The starting design is an 89-residue minibinder with this sequence: SAPIRLIARIMRALSQEGAATVQKVADLLKNPESGPEEVADYLVEVFGDAFKREDLMDLLSNQPHRKMFATFAQQLAERKEEAEAEANQ

Its target is an addiction module antitoxin from Pseudomonadota, possibly one domain of it: MKKLESVPYDSADYLNTEEDVMAYLEACLEENDPEFFIYALGVVARSKGMTEISQRTGLGRESLYKSFGEGKHPRFETVYKVINALGLEFRLQPQAKGGIG

The two are predicted to dock like this:
């Protein structure tokens, strides 16, 4: 099992594990607010280190800060690259439905 | 988990507020003299019955979750100040 090395046990860091990152991002997605989710991705990226995210995405650090600020609307390609740089991937699921068939 | 979900809900609600309100929340969260009661009371003042006071008390009494919330609130406050400054140019 791969872990990101931080100071997880006595640190003020709040997203110490991939489990915490996923829990936060999933909870943000449940709010059904795409602009807020994009902002939340920026928060998570800053917690993991913008230098590493910059290297993995090929995007400049300043470009990343500007793309994920409050009220910003980055291109989907940028969002996709950041999600991959965080070690995550998109998956689509059908919405649950109640039907009579 | 329930505490992380509550933080996300509060952060989304704060994203709808102005920079001054978000900074006040961040300041209260970071102040060691502000107990869970004071912070919860302010959040109820701002958001009314959107969040149950007992849920806020439980969240704010857990130091790791309170610290996470404080960090996220401070980051949001800074972003809102930047956005407001750009809008006022």
């Amino acid at each position: 099992m791969k872990k990101l090395e931080s100071v997880p046990y006595d640190s003020a860091d709040y997203l110490n594990t991939e489990e915490d990152v996923m829990a936060y991002l999933e909870a943000c997605l449940e709010e059904n607010d795409p602009e807020f989710f994009i902002y939340a991705l920026g928060v998570v990226a800053r917690s993991k280190g913008m230098t590493e995210i910059s290297q993995r995405t090929g995007l400049g650090r300043e470009s990343l800060y500007k793309s994920f600020g409050e009220g910003k609307h980055p291109r989907f390609e940028t969002v996709y690259k950041v999600i991959n740089a965080l070690g995550l991937e998109f998956r689509l699921q059908p919405q649950a439905k109640g039907g009579i068939g | 988990s329930a505490p992380i979900r509550l933080i996300a809900r509060i952060m989304r609600a704060l994203s709808q507020e102005g920079a001054a309100t978000v900074q006040k929340v961040a300041d209260l969260l970071k102040n060691p003299e502000s107990g869970p009661e004071e912070v919860a009371d302010y959040l109820v003042e701002v958001f009314g019955d959107a969040f149950k006071r007992e849920d806020l008390m439980d969240l704010l009494s857990n130091q790791p979750h309170r610290k996470m919330f404080a960090t996220f609130a401070q980051q949001l406050a800074e972003r809102k100040e930047e956005a407001e400054a750009e809008a006022n140019q």

The binder sits on a mostly helical surface. On its helix 1, I4, A8 and M11 cover a patch around target Y24, A27 and F36, while R5 and R12 form salt bridges with target E30 and D33. On helix 5, F72 meets target L15, Y24 and V43, and L76 and R79 rest on target Y39.

All structures and changes in binding here are predicted, not measured. Each round makes swaps in the parent sequence, the best binder so far. Residues belong to the binder unless marked as the target's.

## Round 1: position 5

Q: What does R5→M do on helix 1?

A: Predicted affinity is much lower. Arginine lies against target A27 and pairs with target E30, while the methionine variant has no reliable pose. A large hydrophobic group may suit this acidic edge poorly.

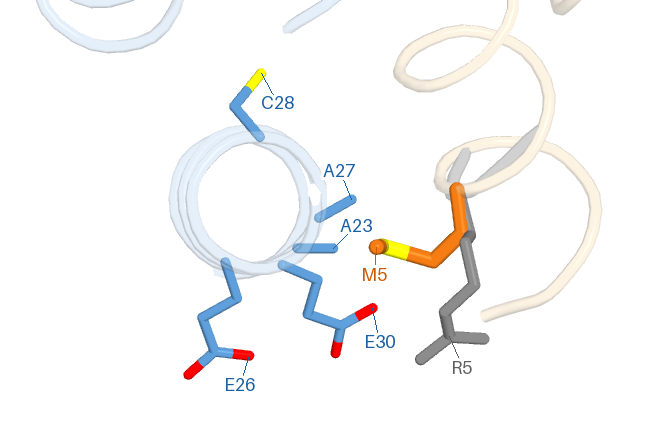
R5→M is overlaid on the parent pose near target A27 and E30, with the old side chain gray, the new one orange and target residues blue. Each close-up shows one of several predicted models, with close polar atoms joined by dashes; only those that persist from model to model count as bonds in the text.

## Round 2: positions 68 and 75

Q: How do M68→Y and Q75→M fare on helix 5?

A: They are predicted to weaken binding. Y68 packs against target L15, which methionine only grazes, and M75 adds target V43 while retaining target R46. E78 gains a salt bridge to target R46, but I4 leaves target D20 and L76 loses its backbone hydrogen bond to target Y39. Those losses may outweigh the gains.

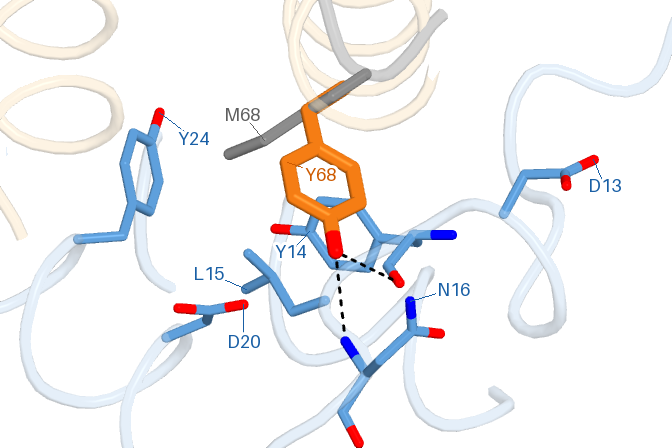
M68→Y is shown with target L15, D20 and Y24.

## Round 3: position 68

Q: What about M68→V alone?

A: The predicted effect is strongly negative, and the binder cannot be placed with confidence. Methionine only brushes target L15 and Y24, so contacts hardly explain the size of the drop. Valine's shorter reach and lower helix propensity may contribute.

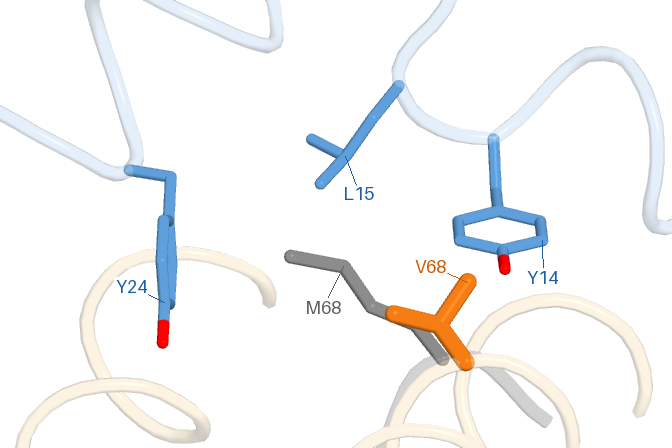
M68→V appears beside target Y14, L15 and Y24.

## Round 4: position 5

Q: What follows from an aromatic swap, R5→Y?

A: It is predicted to destabilize the complex greatly, leaving no dependable pose. Tyrosine cannot reproduce the salt bridge to target E30, though its bulk beside target A27 could equally be the trouble.

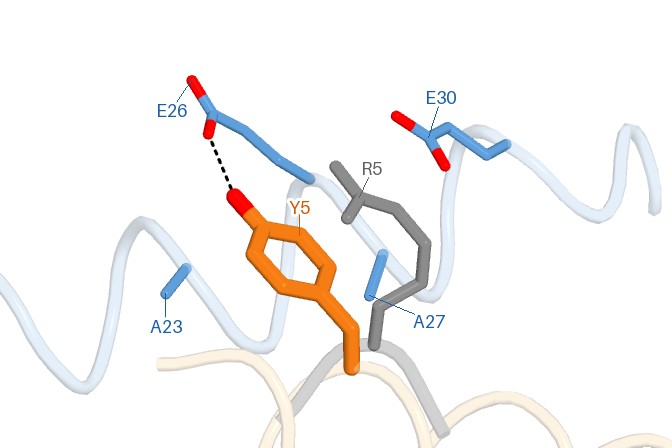
R5→Y is drawn near target E26, A27 and E30.

## Round 5: positions 4 and 76

Q: What happens with I4→T and L76→M, one on each contact helix?

A: Predicted affinity is far lower. In the parent sequence, I4 touches target D20, A23 and Y24, and L76 touches target Y39. Threonine offers less hydrophobic surface, but with paired swaps and an uncertain pose, neither can be blamed alone.

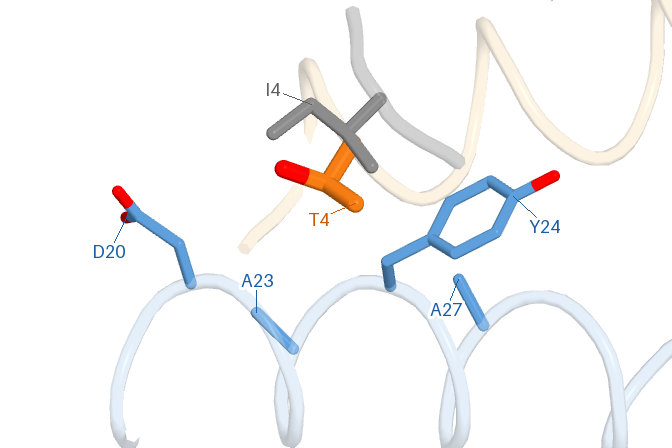
I4→T is shown with target D20, A23 and Y24.

## Round 6: positions 8 and 86

Q: What is the effect of A8→W with E86→W?

A: The pair is predicted to be highly deleterious, and no trustworthy pose emerges. A8 sits against target Y24 and A27, where tryptophan probably lacks room. E86→W also removes the charge that pairs with target K72.

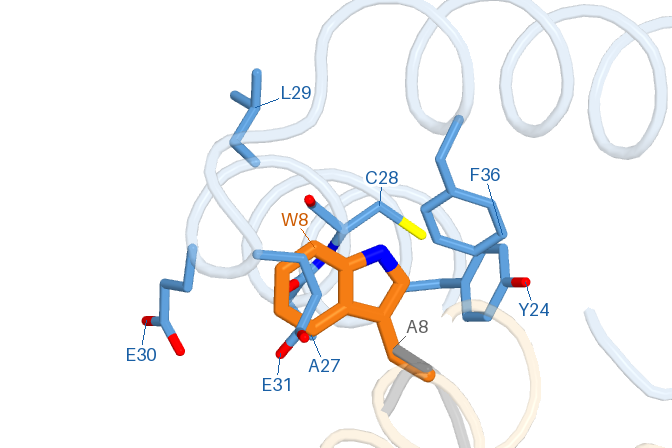
A8→W is overlaid on the parent pose near target Y24, A27 and C28.

## Round 7: position 72

Q: How does F72→L on helix 5 compare?

A: Predicted affinity is higher, and this variant becomes the parent sequence. Phenylalanine contacts target L15, Y24 and V43, whereas leucine here keeps only target Y24. The contacts alone do not explain the gain; a smaller hydrophobic side chain may let the helices settle together more comfortably.

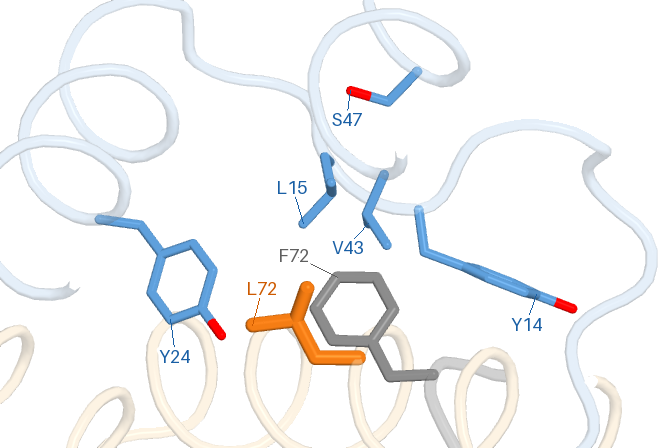
F72→L appears among target L15, Y24 and V43.

## Round 8: positions 8 and 67

Q: What comes of two acidic swaps, A8→E and K67→D?

A: They are predicted to weaken binding sharply, and the pose is unresolved. A8 now nestles against target Y24, A27 and C28, while K67 has no consistent partner. Crowding a charge into alanine's space is a plausible cause, though the pair does not isolate it.

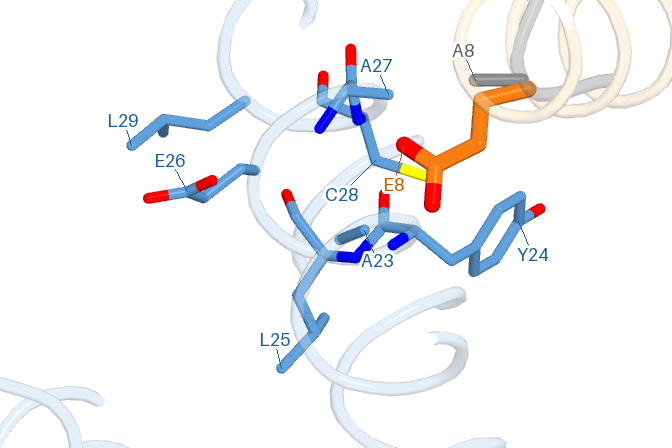
A8→E is overlaid on the parent pose beside target Y24, A27 and C28.

## Round 9: positions 4 and 12

Q: How does helix 1 respond to I4→Y and R12→K?

A: The predicted effect is negative. Y4 hydrogen-bonds to target D20 but gives up isoleucine's packing against target Y24, and the binder shifts. K12 keeps arginine's neighbours and forms salt bridges with target E31 and D33, so the change at position 4 is the likelier cost, though unproven.

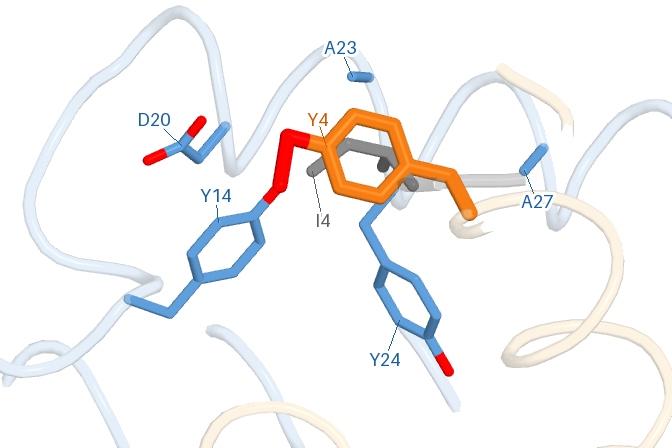
I4→Y is drawn with target D20, A23 and Y24.

## Round 10: positions 9 and 31

Q: What do R9→L on helix 1 and N31→Q in a loop do?

A: They are predicted to destabilize the complex severely. L9 packs against target E31, which arginine only skims, and position 31 has no lasting contact either way. Although R12 gains a salt bridge, A8, M11 and M68 lose target C28, F36 and Y24 respectively, suggesting a loosened hydrophobic centre.

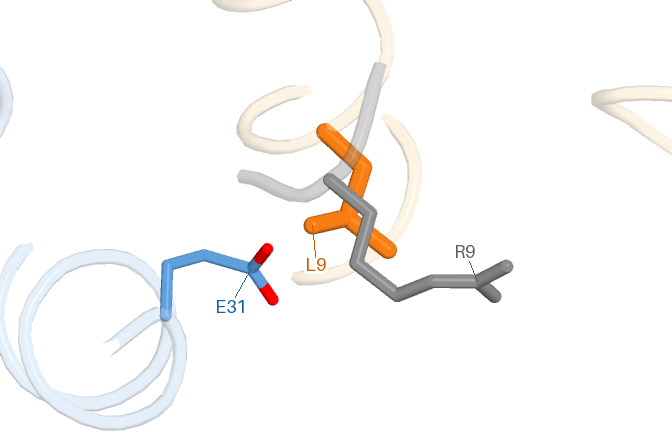
R9→L is shown beside target E31.

## Round 11: positions 5 and 72

Q: What about the smaller side chains of R5→S and L72→V?

A: Predicted affinity is much lower. Serine scarcely reaches target A27, where arginine rests. V72 keeps target Y24 and adds target V43, yet A8 and M68 both lose target Y24. Poorer packing around that ring may be responsible, through either swap.

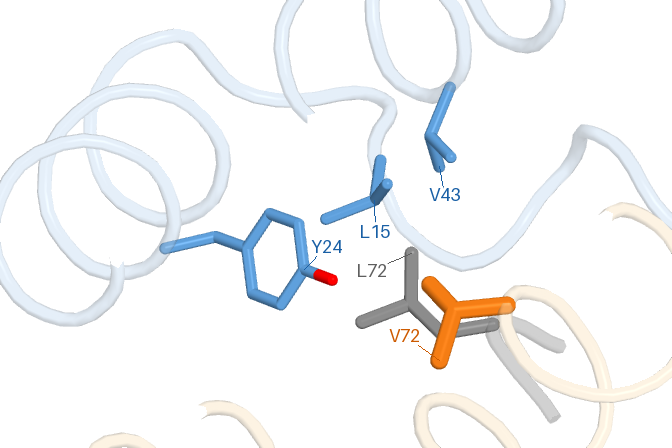
L72→V appears with target L15, Y24 and V43.

## Round 12: positions 67 and 79

Q: What results from K67→M and R79→M on helix 5?

A: The pair is predicted to strengthen binding, and both swaps carry forward. M67 reaches target Y14, where lysine has no steady hold. M79 extends arginine's contact with target Y39 to target G42, V43, R46 and G69. Flexible, uncharged chains plausibly cover these surfaces better, and M79 avoids a like charge near target R46, but the credit cannot be divided.

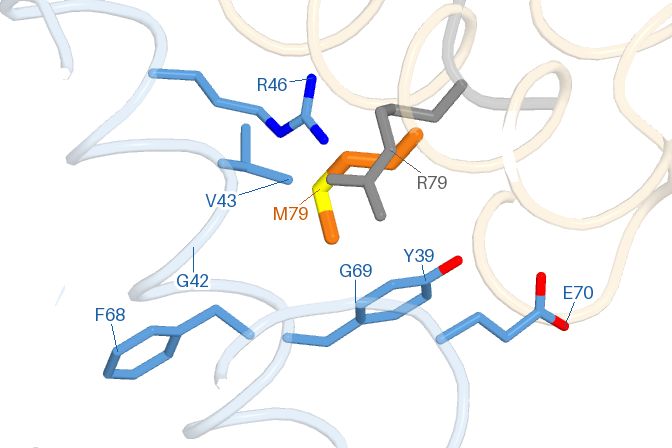
R79→M is shown among target Y39, G42, V43, R46 and G69.

## Round 13: positions 12 and 68

Q: How do R12→F and M68→L fare?

A: Together they are predicted to be deleterious. F12 still lies against target E31, D33 and F36, but without arginine's salt bridges. L68 keeps target L15 while trading target Y24 for target Y14. Either a nonpolar ring beside acids or the altered packing could account for the decline.

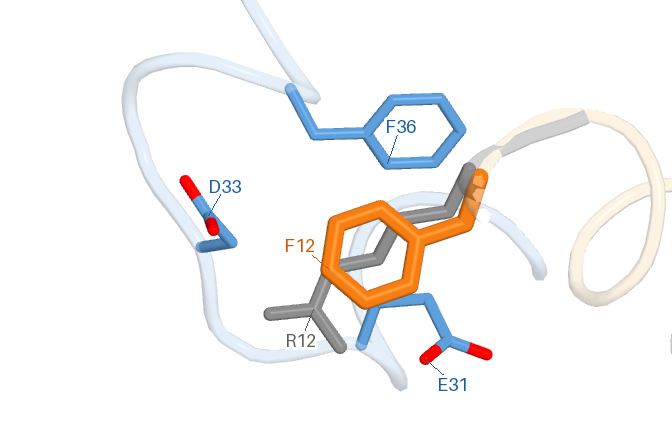
R12→F is drawn near target E31, D33 and F36.

## Round 14: positions 26 and 71

Q: What happens with A26→L on helix 2 and T71→I on helix 5?

A: The predicted effect is strongly negative. Position 26 makes no steady target contact before or after. T71 lightly touches target Y14, L15 and S47, whereas I71 engages target Y24 and V43 in a shifted pose. A8, M11 and R12 each lose packing, so the new contacts may come at helix 1's expense.

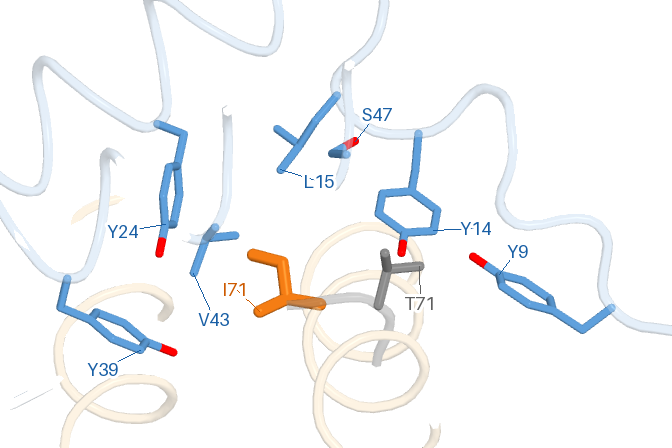
T71→I appears with target Y14, Y24, V43 and S47.

## Round 15: positions 64 and 76

Q: What is the effect of P64→K with L76→M on helix 5?

A: They are predicted to stabilize the complex, and both enter the parent sequence. Proline only grazes target Y14, while K64 forms a salt bridge with target D20. M76 keeps target Y39 but drops target V43. The new charge pair is an appealing explanation, although neither swap is tested alone.

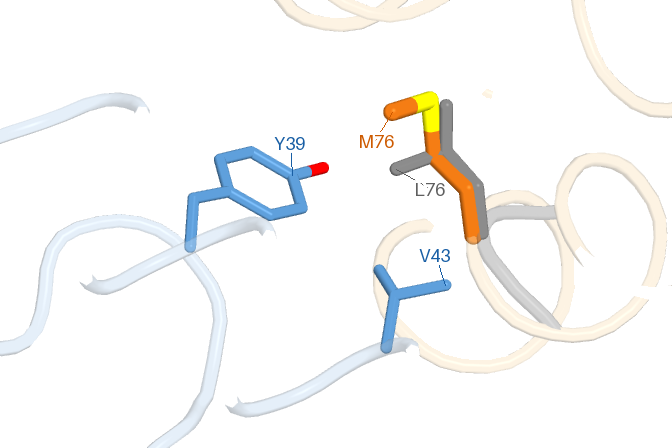
L76→M is shown beside target Y39 and V43.

## Round 16: positions 5 and 82

Q: What follows when R5→G and E82→Q remove two charges?

A: The pair is predicted to be about neutral, so the parent sequence stays. Glycine gives up most of arginine's contact with target A27 and E30. On helix 5, Q82 replaces a salt bridge to target R46 with a hydrogen bond. Arginine at position 5 thus seems dispensable in this setting.

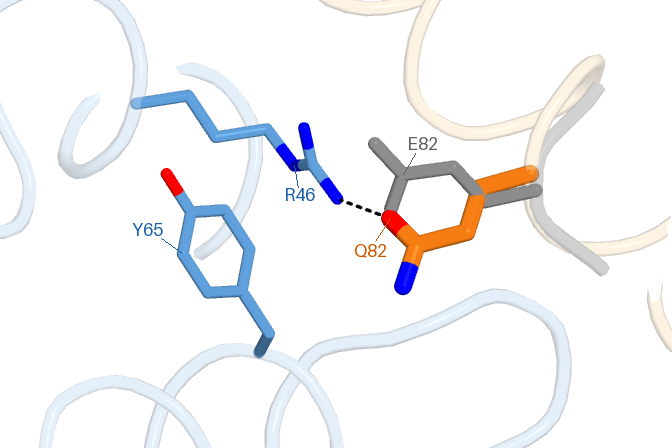
E82→Q is drawn with target R46 and Y65.

## Round 17: positions 12 and 82

Q: How do R12→N and E82→D compare?

A: Predicted affinity is essentially unchanged, and neither swap is kept. N12 loses the salt bridges to target E31 and D33, but hydrogen-bonds to the former and still touches target F36. D82 preserves the salt bridge to target R46. A polar contact may be enough at position 12.

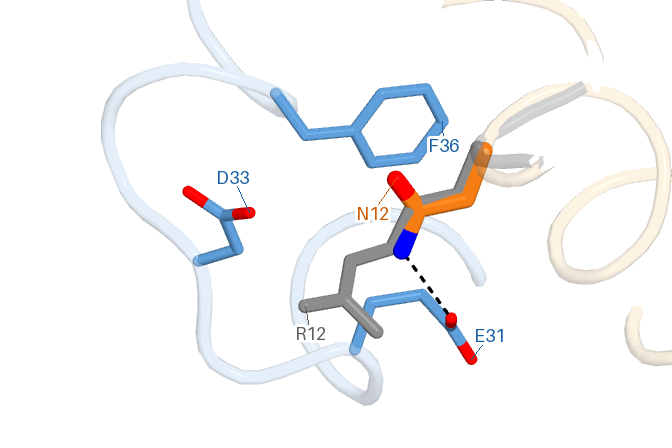
R12→N appears beside target E31, D33 and F36.

## The best design and what the predictions favor

The best design comes from round 15 and carries P64→K, K67→M, F72→L, L76→M and R79→M. Its predicted affinity is far higher than the starting design's, and its interface is modelled with confidence.

Its sequence is: SAPIRLIARIMRALSQEGAATVQKVADLLKNPESGPEEVADYLVEVFGDAFKREDLMDLLSNQKHRMMFATLAQQMAEMKEEAEAEANQ

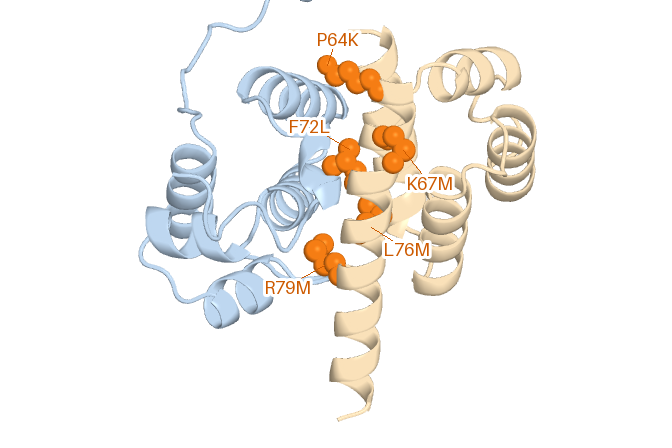
The whole final complex shows the target in pale blue and the binder in pale orange, with side chains that differ from the start as orange spheres.

The predictions favor a closely fitted hydrophobic centre around target Y24. Helix 1 supplies I4, I7, M11 and a small A8, and helix 5 supplies M68 and L72. Single swaps support methionine over valine at 68 and leucine over phenylalanine at 72. Paired swaps favor methionines at 67, against target Y14, and at 76 and 79, against target Y39.

Around that centre, the models favor polar partners: K64 for target D20, R12 for target E31 and D33, K80 for target E70, and E82 for target R46. Hydrogen-bonding side chains appear able to stand in for charges at 12 and 82.

The predictions disfavor methionine or tyrosine at 5. On the less direct evidence of paired swaps, they also disfavor large or charged residues at 8, threonine or tyrosine at 4, and hydrophobic replacements at 9, 12 and 71. Across the series, new local contacts tend to fare poorly when they come with disturbed packing between helix 1 and the target.